The starting design is a 64-residue helical minibinder that rests its first and third helices against its target, a pyridoxamine 5'-phosphate oxidase N-terminal domain-containing protein from Terrabacteria group bacterium ANGP1. All structures and binding effects here are computed, not measured.

Target sequence: MAGQVPPGRRVEPGAPRRGAEEVGRRPVLGRGPAAPARGPRRPGGQGGGIALSPHAPALGTRRPVKTTRILPDRLAALLGAGAPAVLLTVGADGWAHAAMTWAVAIAPDRVRFVADHGSMTLANLERDGKAALQVIGRDDIIGLVKGPARMRRPRIEAAPFAMAMWEMAVAEVRDQAWAPVAVSPLAYEWRGPEAASLRRIEQAVVAELRDWSE

Starting design: MTKEEIEEIARIFIEVLGLSEDDFEFLYSKMSEIAEEGGFDDRDQFVSSAAIEIYFALERRRAR

On the binder's first helix, I12, F13, V16 and L17 lie against target loops carrying H117, R155, F161 and A162. The third helix begins with polar contacts: binder R43 hydrogen-bonds to the backbone of target G118, binder D44 to target H97 and T121, and binder S48 to target D116. Farther along, binder I52, Y55 and F56 cover a largely hydrophobic target patch that includes P160, F161, W190 and L198.

Each round mutates the current lead, the best design so far, beginning with this one.

## Round 1: A51 and I54

Is this binder improved by A51→G and I54→S?

Result: It appears so; predicted binding improves, and this variant becomes the current lead.

Both sit on the third helix. A51 rests against target F161, which glycine only grazes, while position 54 has no steady target contact before or after. The contacts don't explain the gain, and neither mutation can be credited alone.

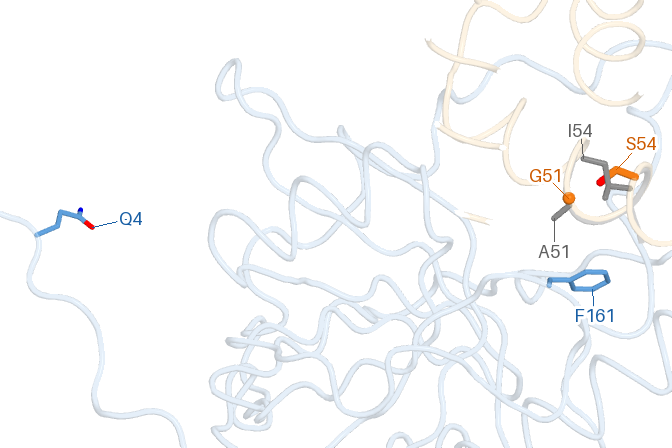
A51→G and I54→S near target Q4 and F161, with old side chains in gray, new ones in orange and target residues in blue. These views use one predicted model apiece and draw its polar contacts as dashes; a bond that most other predictions lack is treated as absent in the text.

## Round 2: K3 and V47

Would swapping the current lead for the K3→D, V47→I variant improve binding?

Result: No, it is a predicted setback.

Position 3 stays off the interface. Isoleucine at 47 keeps valine's contacts with target D116 and G118 and adds target S119, but binder D44 stops packing against target H97. The extra bulk may disturb this polar corner, though the charge reversal at position 3 could also matter.

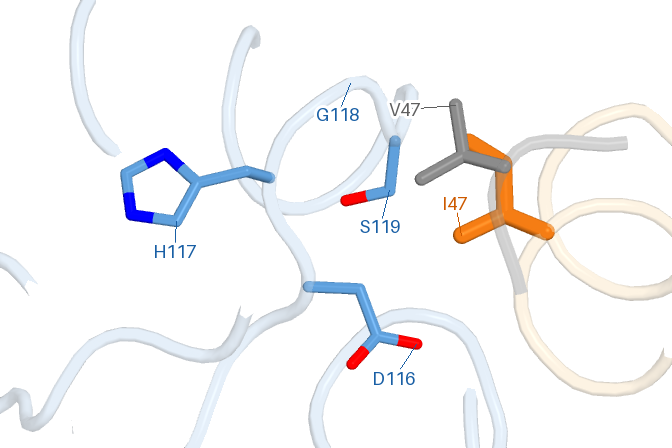
V47→I beside target D116, H117, G118 and S119.

## Round 3: V16, D44 and F56

Do V16→D, D44→H and F56→N damage binding?

Result: They do; predicted binding suffers greatly.

The variant cannot be placed reliably on the target, so its contacts are unknown. In the lead, V16 sits against target H117, R155 and A162, D44 anchors a hydrogen-bond network, and F56 covers target E194, S197 and L198. Changing all three probably undermines both helices' footing.

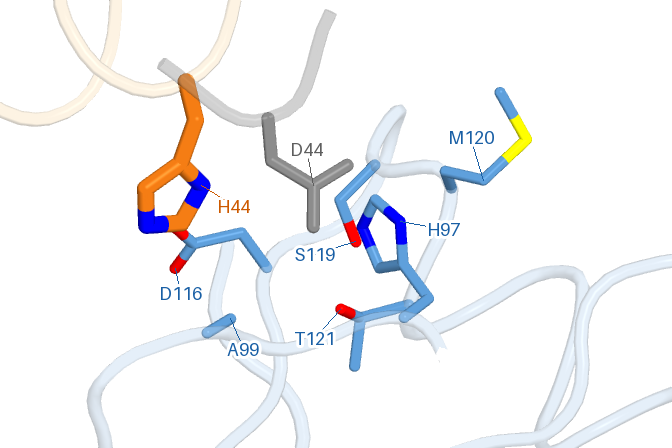
D44→H laid onto the earlier design's pose, near target H97, S119, M120 and T121.

## Round 4: F13, F56 and R60

How does the F13→Y, F56→E, R60→H variant fare against the current lead?

Result: It is predicted to fare far worse.

Tyrosine at 13 keeps the contact with target A162. Glutamate at 56 loses the ring's packing against target S197 and L198 and brings a negative charge close to target E194, while histidine at 60 gives up arginine's salt bridge to that same residue. The binder shifts, plausibly because attraction has turned into repulsion.

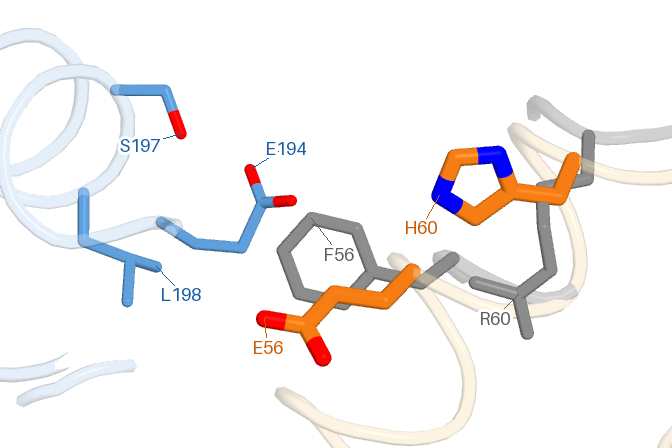
F56→E and R60→H with target E194, S197 and L198.

## Round 5: F13 and D44

Is the binder improved by F13→N and D44→Y?

Result: It appears not; computed binding worsens sharply.

Asparagine at 13 only brushes target A162. Tyrosine at 44 still lies against target S119 and M120, but loses aspartate's hydrogen bonds to target H97, T121 and the nearby backbone. The pose shifts, and binder R43 loses its bond to target G118. A bulky ring seems a poor substitute for a compact hydrogen-bond acceptor.

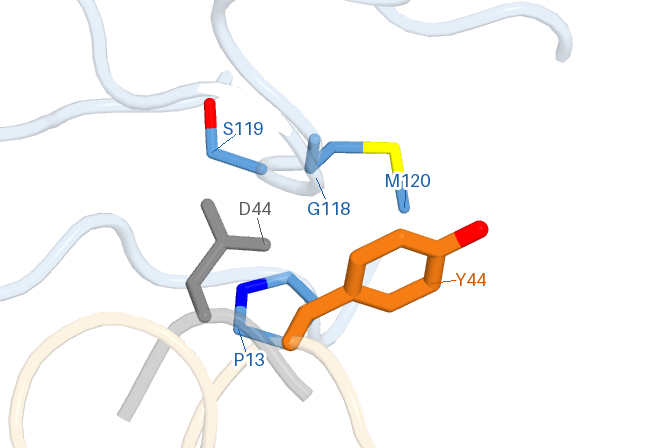
D44→Y near target G118, S119 and M120, with the old binder laid onto the new pose.

## Round 6: L17, I52 and R60

Would adopting L17→N, I52→L and R60→S give a better binder?

Result: No, the prediction is a large setback.

Asparagine at 17 hydrogen-bonds to target R155 but loses leucine's packing, including that against target F161 and A162. Leucine at 52 retains target L198 while losing target F161 and W190, and serine at 60 drops the salt bridge. The pose shifts, and thinner hydrophobic coverage probably contributes to the decline.

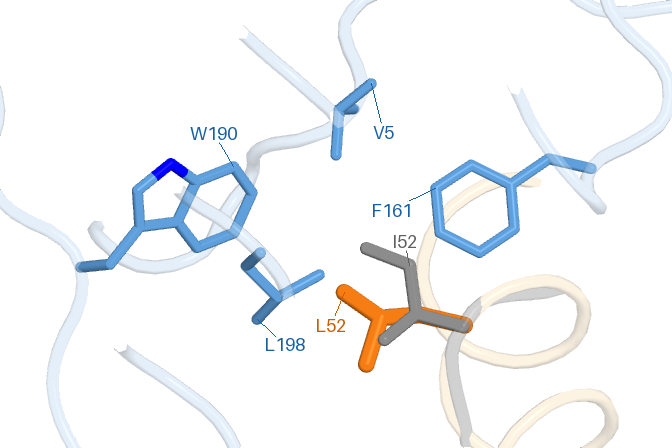
I52→L near target F161, W190 and L198, with the old binder laid onto the new pose.

## Round 7: L17, R43 and S48

Do L17→Y, R43→L and S48→M harm binding?

Result: They do; modelled binding suffers badly.

Tyrosine at 17 gains hydrogen bonds to the target backbone from P160 to A162. However, leucine at 43 trades the bond to target G118 for contact with target M120, and methionine at 48 loses serine's bond to target D116. Binder V47 also leaves that aspartate as the pose shifts. The new bonds apparently cannot offset the third helix's losses.

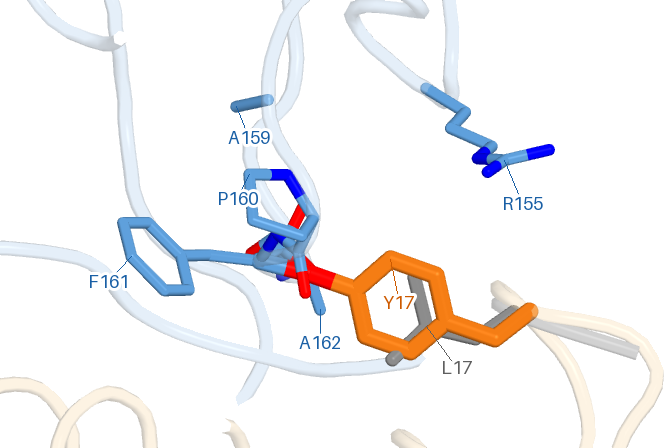
L17→Y near target R155, P160, F161 and A162, with the old binder laid onto the new pose.

## Round 8: F13, I52 and R60

How does the F13→Y, I52→T, R60→K variant compare with the current lead?

Result: It is expected to fare worse.

The pose shifts, though position 13 still meets target A162. The smaller, polar threonine at 52 keeps target L198 but loses target F161 and W190. Lysine at 60 preserves the positive charge yet makes no steady contact, suggesting that the bridge to target E194 may depend on arginine's reach and shape.

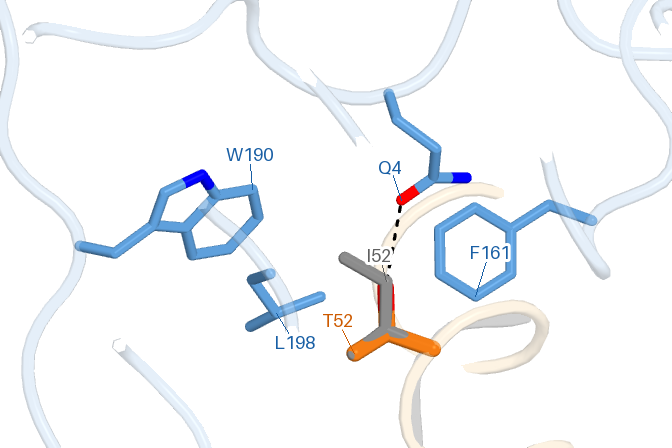
I52→T with target F161, W190 and L198.

## Round 9: V47, G51 and F56

Is the binder improved by V47→L, G51→P and F56→L?

Result: It appears not; predicted binding is far weaker.

Leucine at 47 exchanges target D116 for target S119, and leucine at 56 loses target S197 and L198. The pose shifts and binder R60's salt bridge breaks. Proline at 51 grazes target F161 much as glycine does, but it lacks a backbone amide hydrogen and may distort the third helix.

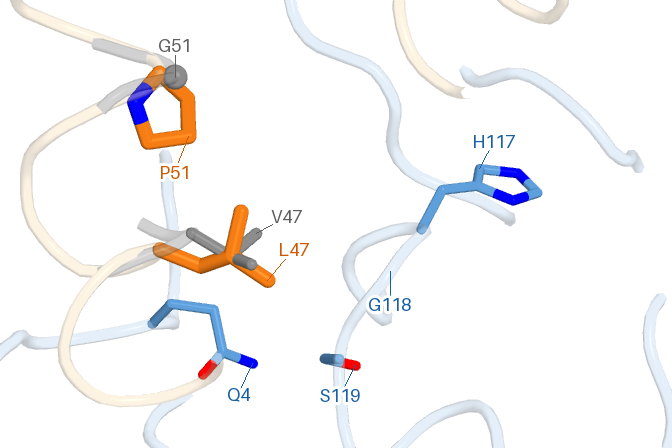
V47→L and G51→P near target H117, G118 and S119, with the old binder laid onto the new pose.

## Round 10: F13, D44 and Y55

Would replacing the current lead with the F13→I, D44→S, Y55→F variant help?

Result: No, it is a major computed setback.

Phenylalanine at 55 preserves tyrosine's packing against target P160 and F161, while isoleucine at 13 scarcely reaches target A162. Serine at 44 makes none of aspartate's hydrogen bonds, and the pose shifts. Being small and polar seems insufficient there, which points to the carboxylate itself.

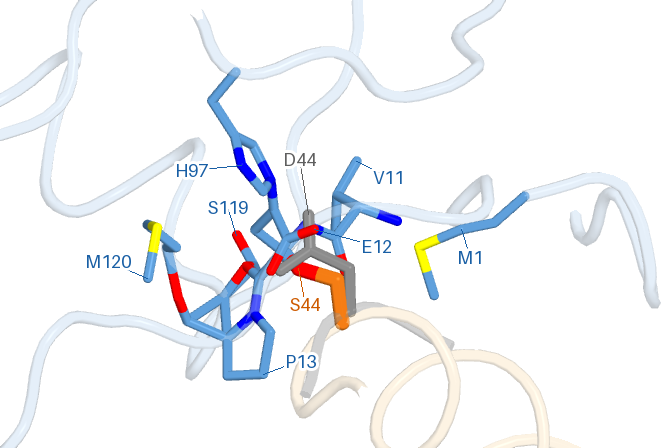
D44→S near target H97, S119 and M120, with the old binder laid onto the new pose.

## Round 11: F13, L27 and S49

Do F13→N, L27→V and S49→T damage binding?

Result: They don't; predicted binding improves, and all three pass into the current lead.

Asparagine at 13 gives up most of the contact with target A162. Positions 27, on the second helix, and 49, on the third, have no steady target contact either way. As the pose shifts, binder L17 packs against target P160 instead of target R155. The helices may settle more favorably, but the contacts single out no cause.

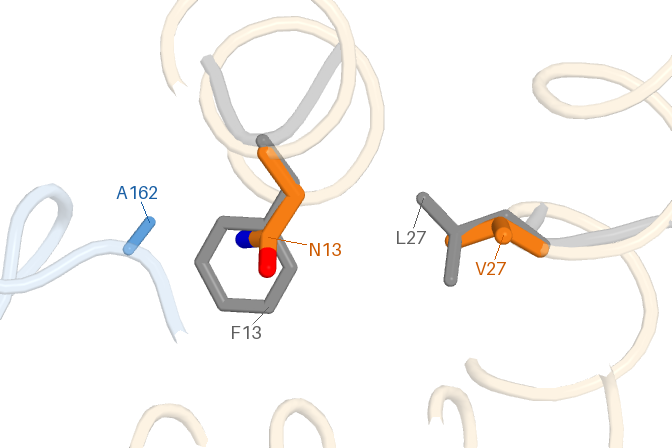
F13→N and L27→V with target A162, the old binder laid onto the new pose.

## Round 12: E8, R43 and F56

How does the E8→R, R43→E, F56→N variant fare against the new lead?

Result: It fares far worse in the prediction.

Arginine at 8 comes just within reach of target G118, but glutamate at 43 loses the hydrogen bond to that residue's backbone, as expected when an acceptor replaces a donor. Asparagine at 56 keeps only target E194, and the pose shifts. Like glutamate and leucine before it, it fails to cover target S197 and L198.

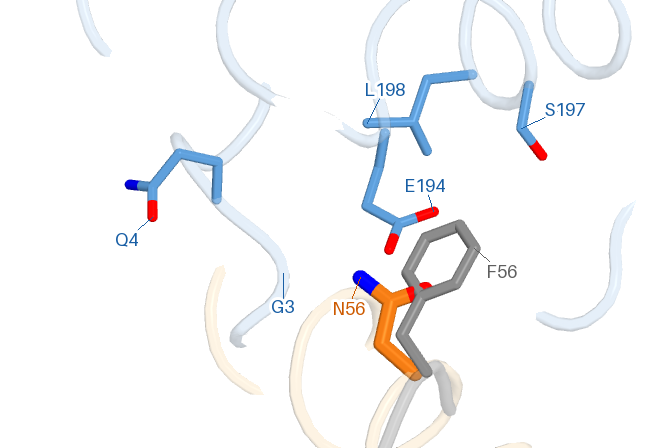
F56→N beside target E194, S197 and L198.

## Round 13: D42, Q45 and S48

Is the binder improved by D42→L, Q45→L and S48→L?

Result: It appears not; modelled binding worsens greatly.

No reliable bound arrangement emerges. In the lead, loop residue D42 has no steady target contact, Q45 skims target M1 and G8, and S48 skims target R25, R26 and D116. Such light contacts explain little, though a cluster of leucines may suit these largely polar surroundings poorly.

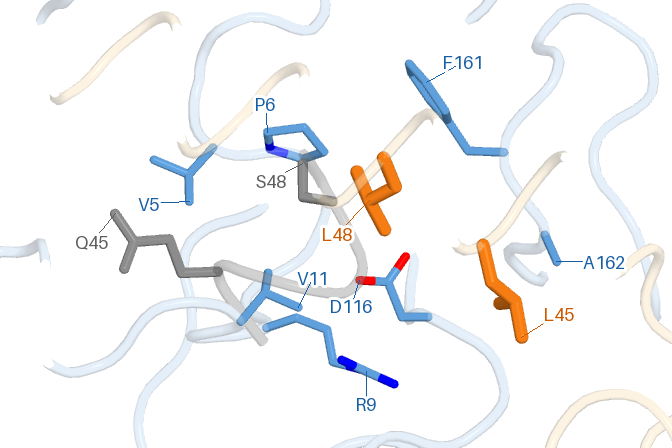
S48→L and Q45→L near target V5, P6, R9 and D116.

## Round 14: E4, E8 and D42

Would switching to the E4→R, E8→V, D42→E variant improve binding?

Result: No, a large setback is predicted.

None of these positions holds a steady target contact before or after, yet the binder adopts a different pose. Direct contacts don't explain this. Altered charge on the first helix, or a change in the loop leading into the third, might be responsible.

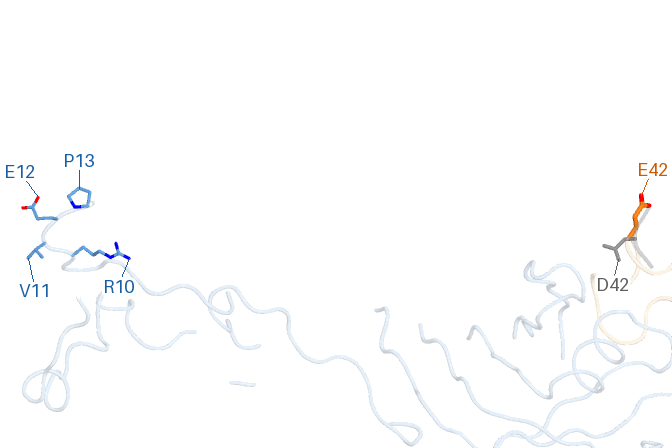
D42→E with target R10, V11, E12 and P13.

## Round 15: E15 and S20

Do E15→D and S20→P weaken binding?

Result: They don't; predicted binding is about the same, and the current lead stays.

Neither position 15, on the first helix, nor position 20, in the following loop, engages the target steadily in either design. The pose shifts, but a shorter acid and a stiffer loop seem tolerated here.

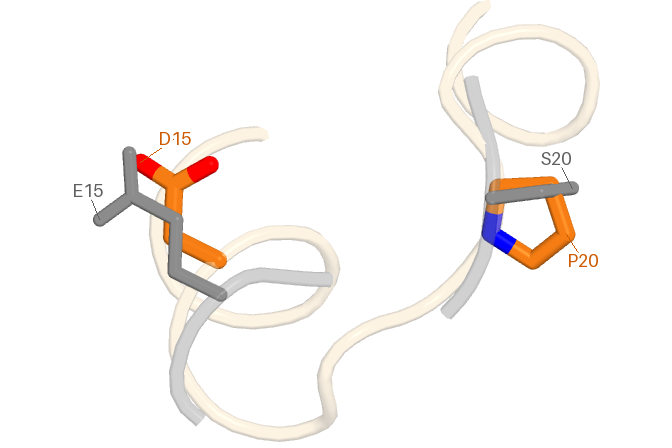
E15→D and S20→P, with no target residue close enough to be drawn.

## Round 16: A50 and R61

How does the A50→S, R61→K variant compare with the current lead?

Result: It is computed to fare far worse.

Serine at 50 hydrogen-bonds to target D116, where alanine has no steady contact, and position 61 stays off the interface. The binder also takes a different pose, so the added bond may belong to a less favorable overall fit.

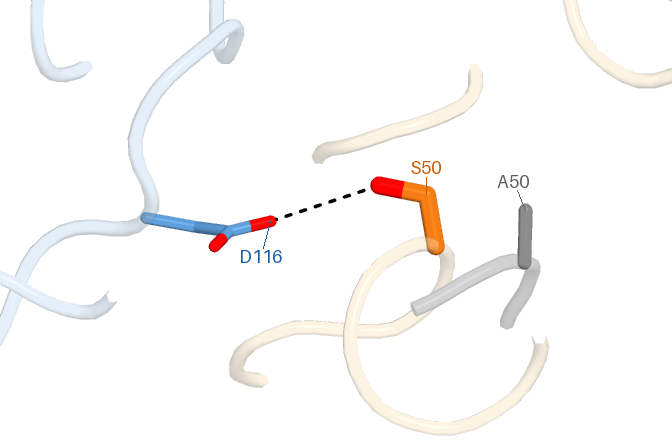
A50→S beside target D116.

## Round 17: V16, D42 and I52

Is the binder improved by V16→P, D42→R and I52→F?

Result: It appears not; predicted binding falls steeply.

Phenylalanine at 52 keeps isoleucine's partners and adds target P160 and M163, while arginine at 42 brushes target H97. Proline at 16, however, loses target H117 and R155. In the shifted pose, binder N13 gains hydrogen bonds to the target backbone, but binder L17 loses its backbone bond to target R155 and binder Y55 leaves target F161. Proline may distort the first helix, and the larger ring may crowd its neighbors.

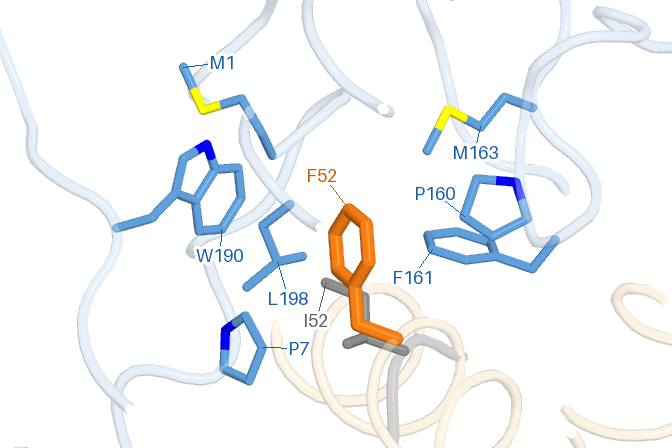
I52→F among target P160, F161, M163, W190 and L198.

## What the predictions favor

The best design overall comes from round 11. It carries A51→G, I54→S, F13→N, L27→V and S49→T, has a confidently modelled interface, and is predicted to bind better than the start.

Final design: MTKEEIEEIARINIEVLGLSEDDFEFVYSKMSEIAEEGGFDDRDQFVSTAGIESYFALERRRAR

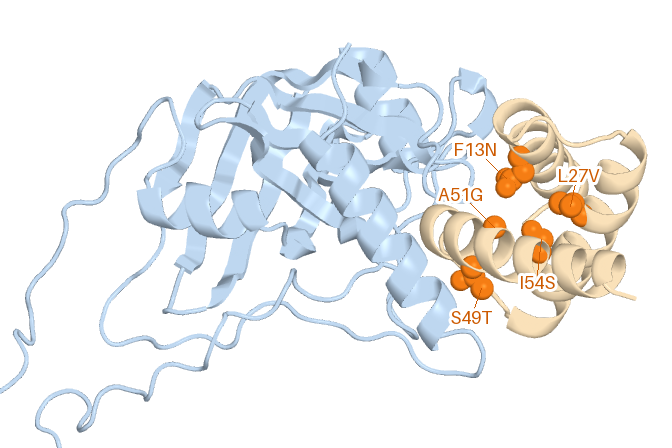
The whole final complex, with the target in pale blue, the binder in pale orange and side chains that differ from the start as orange spheres.

Because the mutations come in groups, each position's preference is an inference. On the binder's first helix, the predictions favor aliphatic I12, V16 and L17 against the target loops, with L17's backbone bonded to target R155. Early in the third helix, they favor R43 as a donor to target G118, a compact V47, and the D44 carboxylate bonded to target H97, T121 and the M120 backbone. Farther along, they favor branched, hydrophobic I52 against target F161, W190 and L198, aromatic rings at 55 and 56, and R60 paired with target E194.

They disfavor prolines in the contacting helices, negative charge beside target E194, polar replacements for V16, L17, I52 or F56, and bulky hydrophobic replacements for S48. The predicted gains come from changes around the main contacts that leave these anchoring side chains in place.